# Side-chain requirements of a minibinder against a Jeotgalibacillus phosphoesterase

The minibinder covers a surface of the Jeotgalibacillus phosphoesterase built almost entirely from loops, where histidines and charged side chains lie beside a leucine and a phenylalanine.

Target sequence: MKLLVVSDNHGDSAILAEVTERWRDHVDYMFHAGDSELPYESDVMNPFVKVRGNCDFDSAYPEDELVDCDGTKVFITHGHLYGIKSSLDRISYKGDELQADVIIFGHSHQLGAEMTDGRLFLNPGSIRLPRDRNEPTYAIVDLHERQVDIDFYTDKHEKLLSWNKAFNE

Starting binder, 73 residues: SRAEIDQRYKDLWFEVRDSIGAKDYAAALAFLEEMRSGLTPEVRAILESSSRGAAIVDLQARLARRMERILRQ

The binder meets this surface with helices 1 and 4. Each design is made from, and compared with, the best so far, called the incumbent. Nothing here is assayed; all structures and effects on binding are predictions.

## 1. D58L

Given D58L, predicted binding drops sharply. In helix 4, binder D58 lies against target R128 and forms a salt bridge with it. Leucine is similar in size but uncharged, and the variant has no reliable placement on the target, which suggests that the charge pairing matters.

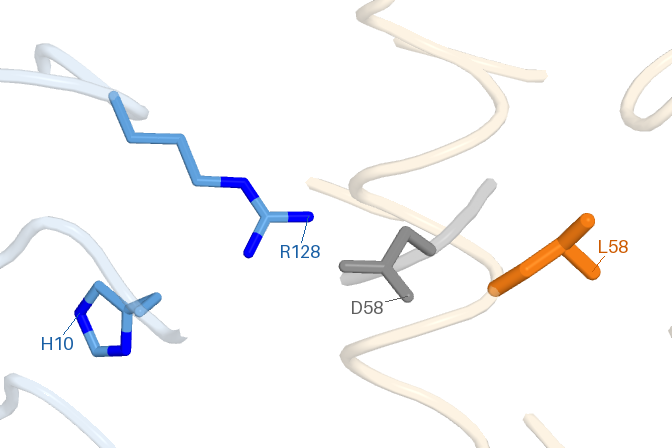
D58L beside target H10 and R128, with the old side chain in gray, the new one in orange and target residues in blue. Dashes in these pictures mark polar contacts in a single prediction; the text counts only contacts that most of the models share.

## 2. Q7H+R17K+D18K

With Q7H+R17K+D18K, the binder is expected to bind far less tightly. In helix 1, Q7 has no lasting contact, R17 pairs with target D35 and hydrogen-bonds to target H107 and H109, and D18 bridges target K85 and R131. No dependable complex emerges. A lysine facing those basic residues is a plausible cause, although the substitutions are not separated.

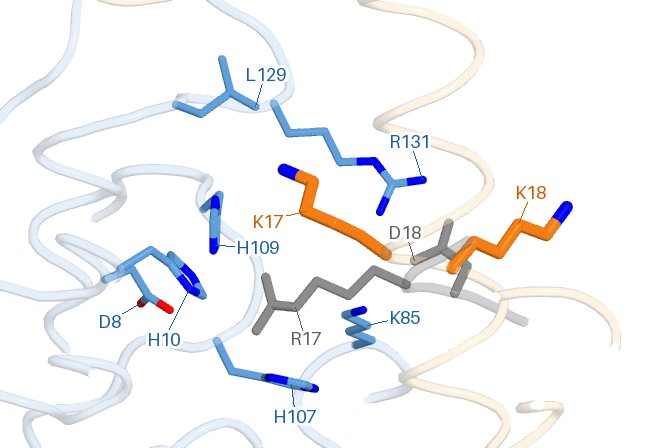
R17K and D18K laid onto the incumbent's pose, near target K85, H107, H109 and R131.

## 3. R17N+F31T+A55E

If tested, R17N+F31T+A55E is predicted to come out ahead of the incumbent. Binder N17 gives up the arginine's salt bridge and hydrogen bonds and only grazes target C55. Position 31, in helix 2, makes no sustained contact before or after. In helix 4, E55 turns alanine's faint contact with target R128 into a salt bridge, but sits near the like charge of target D12. These contacts do not show which change helps. All three are carried forward.

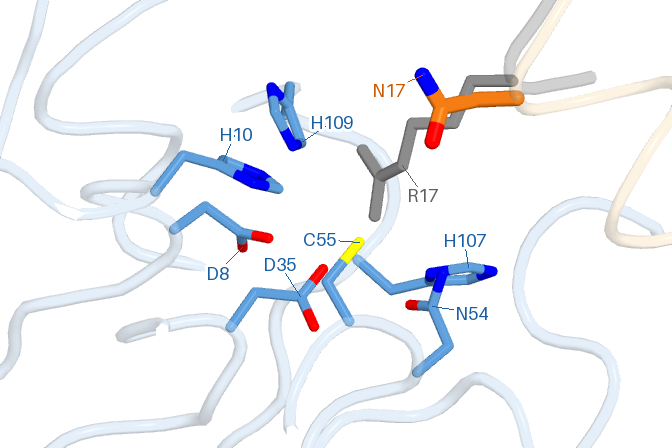
R17N among target D35, N54, C55, H107 and H109.

## 4. R62Y

R62Y is tried, and modelled binding falls steeply. In helix 4, R62 forms a salt bridge with target E37 and a hydrogen bond to the backbone of target H10, despite lying near the positive target R128. Tyrosine lacks arginine's charge and flexible reach, which may be why no convincing complex is found.

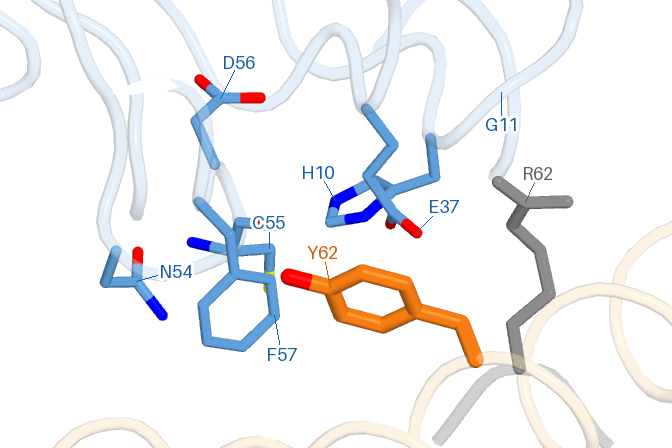
R62Y laid onto the incumbent's pose, near target H10, G11 and E37.

## 5. R52F

Computed binding, given R52F, drops by a wide margin. R52 of helix 4 only brushes target N134 in the incumbent, and phenylalanine finds no steady partner. Elsewhere, binder I56 and I70 gain packing against target L129 and F57, respectively. The contacts do not explain so large a loss.

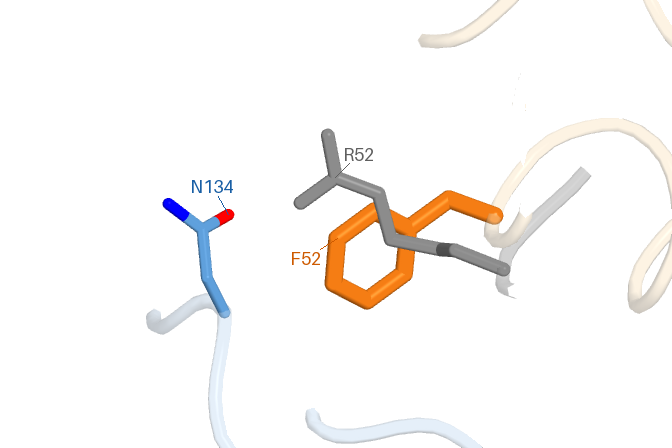
R52F beside target N134.

## 6. K10E+N17S+D58L

With K10E+N17S+D58L, the binder is expected to bind less tightly. K10 of helix 1 rests on target L129 and R131 and hydrogen-bonds to the backbone of target P130 and R133, whereas glutamate merely skims that loop. Binder S17 gains hydrogen bonds to target N54, and L58 forfeits the salt bridge to target R128.

The binder also shifts. Its F14 leaves target L129 and P130, its D11 replaces its D18 as the partner of target R131, and its I56 and R62 gain contacts with target L129 and the E37 backbone. The penalty is milder than for D58L alone, perhaps because binder E55 now offers target R128 another acid.

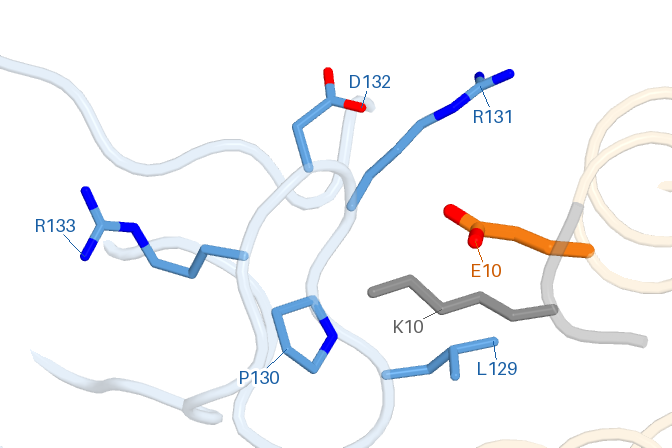
K10E against the target loop from L129 to R133.

## 7. G21E

In a test, G21E should, by prediction, finish ahead of the incumbent. Glycine at this helix 1 position has no stable contact. Glutamate reaches target K85 to form a salt bridge, and both packs against and hydrogen-bonds to target H107. The gain probably comes from engaging a basic, polar site that glycine cannot reach. G21E is carried forward.

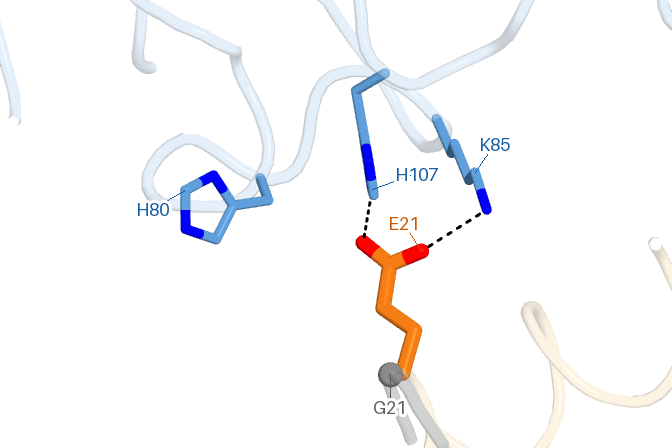
G21E with target H80, K85 and H107.

## 8. E55A

E55A is tried, and modelled binding rises. Binder E55 pairs with target R128 but lies close to the acidic target D12. The restored alanine simply packs against R128, while binder D58 gains packing on the same arginine and binder R52 on target N134. Less repulsion and a closer fit seem to outweigh the lost salt bridge. E55A is kept, and it suggests that the gain in design 3 owes more to R17N, F31T or both.

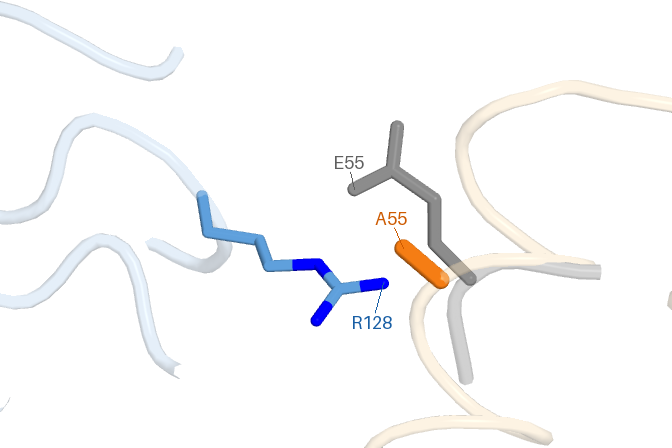
E55A beside target R128.

## 9. F14P+D18N+L59R

Given F14P+D18N+L59R, predicted binding drops heavily. In the incumbent, F14 of helix 1 nestles among target H109, L129, P130 and R131, binder D18 pairs with target K85 and R131, and L59 of helix 4 lies against target H10, R128 and L129. The variant cannot be placed with confidence. Any of the changes could be responsible: proline disrupts helices, asparagine removes a charge, and arginine brings positive charge close to target R128.

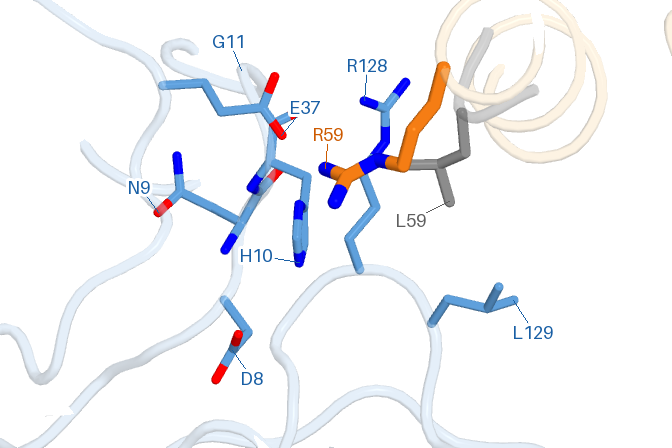
L59R laid onto the incumbent's pose, near target H10, R128 and L129.

## 10. E21L

With E21L, the binder is expected to bind much less tightly. Binder E21 lies against target K85 and H107, with a salt bridge to the first and a hydrogen bond to the second. Leucine can make neither bond, and no trustworthy pose results. Since earlier designs dock with glycine here, nonpolar bulk at this polar site may carry a cost of its own.

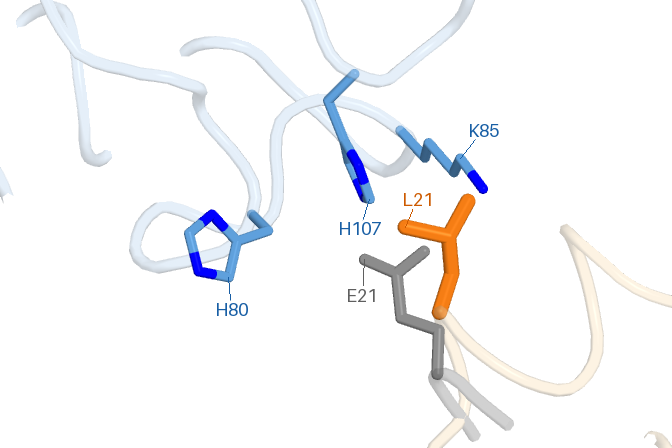
E21L laid onto the incumbent's pose, near target H80, K85 and H107.

## 11. D58Q

If tested, D58Q is predicted to land far behind the incumbent. Binder D58 packs and pairs with target R128, while the glutamine variant has no well-defined binding mode. Glutamine can still form hydrogen bonds, so this result, alongside D58L, suggests that polarity is no substitute for the negative charge.

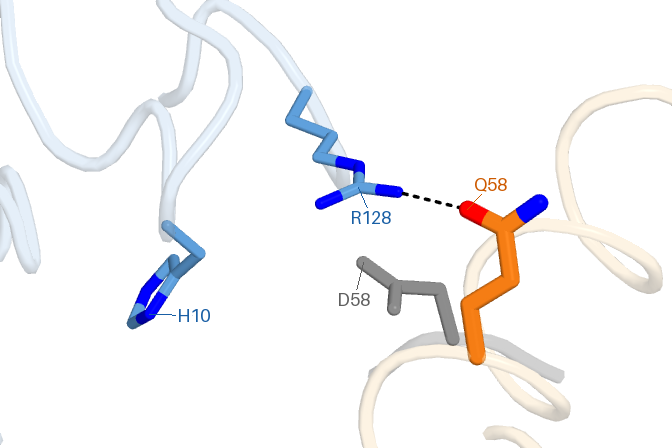
D58Q beside target H10 and R128.

## 12. F14H+D18Y+R69V

F14H+D18Y+R69V is tried, and computed binding falls sharply. Histidine puts a more polar ring where binder F14 meets target H109 and L129 to R131. Tyrosine cannot reproduce the salt bridges of binder D18, and valine is much shorter than R69 of helix 4, which rests on target F57. The complex is too uncertain to interpret, and no single substitution can be blamed.

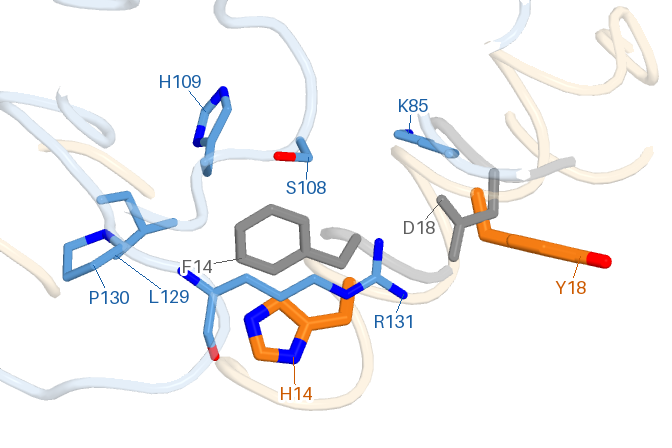
F14H and D18Y laid onto the incumbent's pose, near target K85, H109, L129 and R131.

## 13. K10M+F14V+R52L

Predicted binding, given K10M+F14V+R52L, drops greatly. The incumbent hydrogen-bonds to the target backbone at P130, R131 and R133 through its K10, and at N134 through its R52. Methionine and leucine side chains cannot donate such bonds, and valine offers less packing surface than binder F14. No reliable pose remains, possibly because all three changes loosen the hold on the same loop.

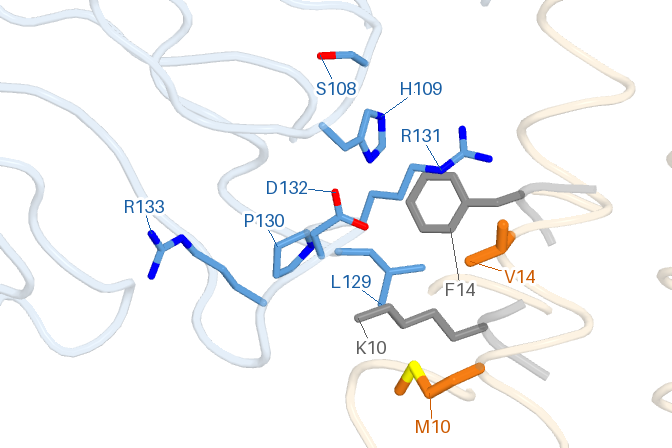
K10M and F14V laid onto the incumbent's pose, near target H109 and L129 to R133.

## 14. R62S

With R62S, the binder is expected to bind far more weakly. Binder R62 lies over target H10 and G11, hydrogen-bonds to the H10 backbone and pairs with target E37. Serine scarcely reaches E37, and binder A55 and D58 lose their packing on target R128. As both serine and tyrosine fare badly, the position appears to need arginine's combination of length and charge.

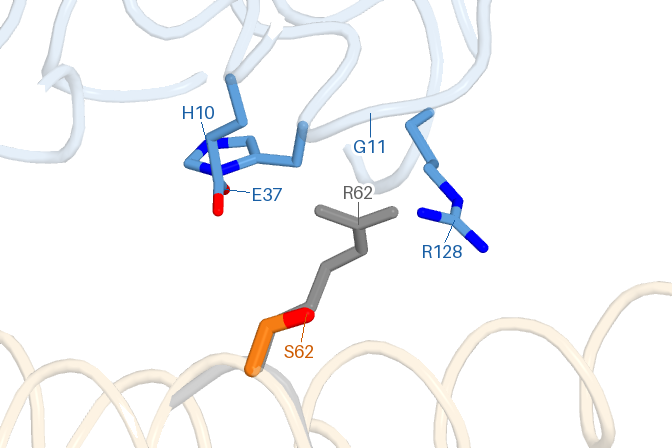
R62S with target H10, G11, E37 and R128.

## 15. K10V

In a test, K10V would be expected to trail the incumbent. Valine packs against target L129 and R131 but loses lysine's hydrogen bonds to the loop backbone. Binder F14 also loses packing on target L129 and P130, and binder E21 on target K85. The lysine's bonds may therefore help seat the rest of helix 1.

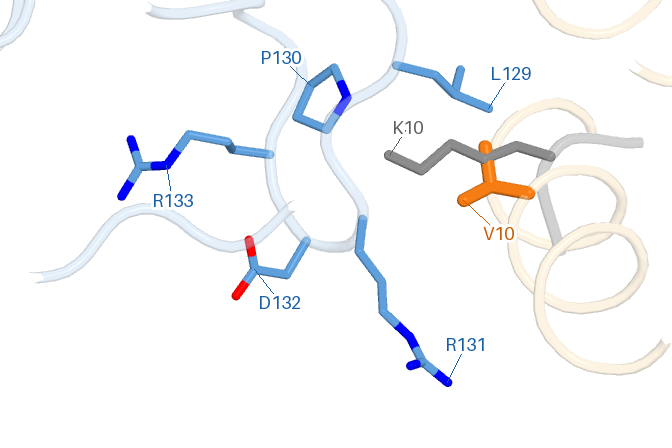
K10V against the target loop from L129 to R133.

## 16. K10V+W13F+S19D

K10V+W13F+S19D is tried, and modelled binding drops. Binder V10 now makes only glancing contact with target L129 and R131. W13 of helix 1 spans target H10, H109 and L129, of which the smaller phenylalanine keeps only L129. Binder position 19 has no steady contact either way. Binder R52 also loses its hydrogen bond to target N134, and binder R66 its packing on target F57. Since K10V is unfavorable alone, the cost of W13F remains uncertain.

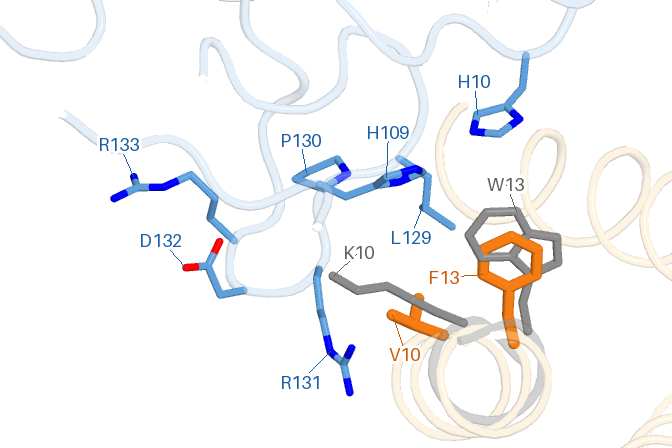
K10V and W13F with target H10, H109 and L129 to R133.

## The best design and what the predictions favor

The best design is design 8, which differs from the start by R17N+G21E+F31T. It is predicted to bind far better than the start, with a confidently modelled interface.

Final sequence: SRAEIDQRYKDLWFEVNDSIEAKDYAAALATLEEMRSGLTPEVRAILESSSRGAAIVDLQARLARRMERILRQ

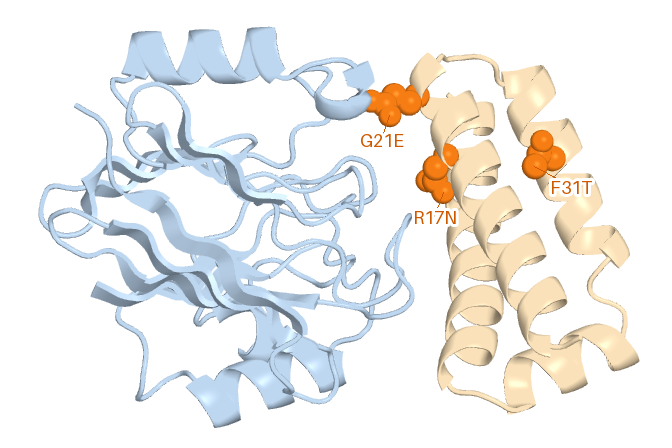
The whole final complex, with the target in pale blue, the binder in pale orange and the side chains that differ from the start as orange spheres.

The predictions favor a nonpolar center flanked by matched charges. Binder W13, F14, I56 and L59 gather around target L129, while binder R66 and R69 rest on target F57, although none of these is varied alone. The firmest evidence supports an acid at binder position 21 for target K85 and H107, an acid at 58 for target R128, and arginine at 62 for target E37 and the H10 backbone. Long basic donors, lysine at binder position 10 and arginine at 52, suit the target backbone from P130 to N134. Binder D18 complements target K85 and R131, though it is changed only in combination.

Alanine is favored over glutamate at binder position 55, and position 17 does not need arginine despite that residue's many contacts. The predictions argue against neutralizing the acids at 21 and 58, or replacing the basic residues at 10, 52 and 62 with uncharged side chains.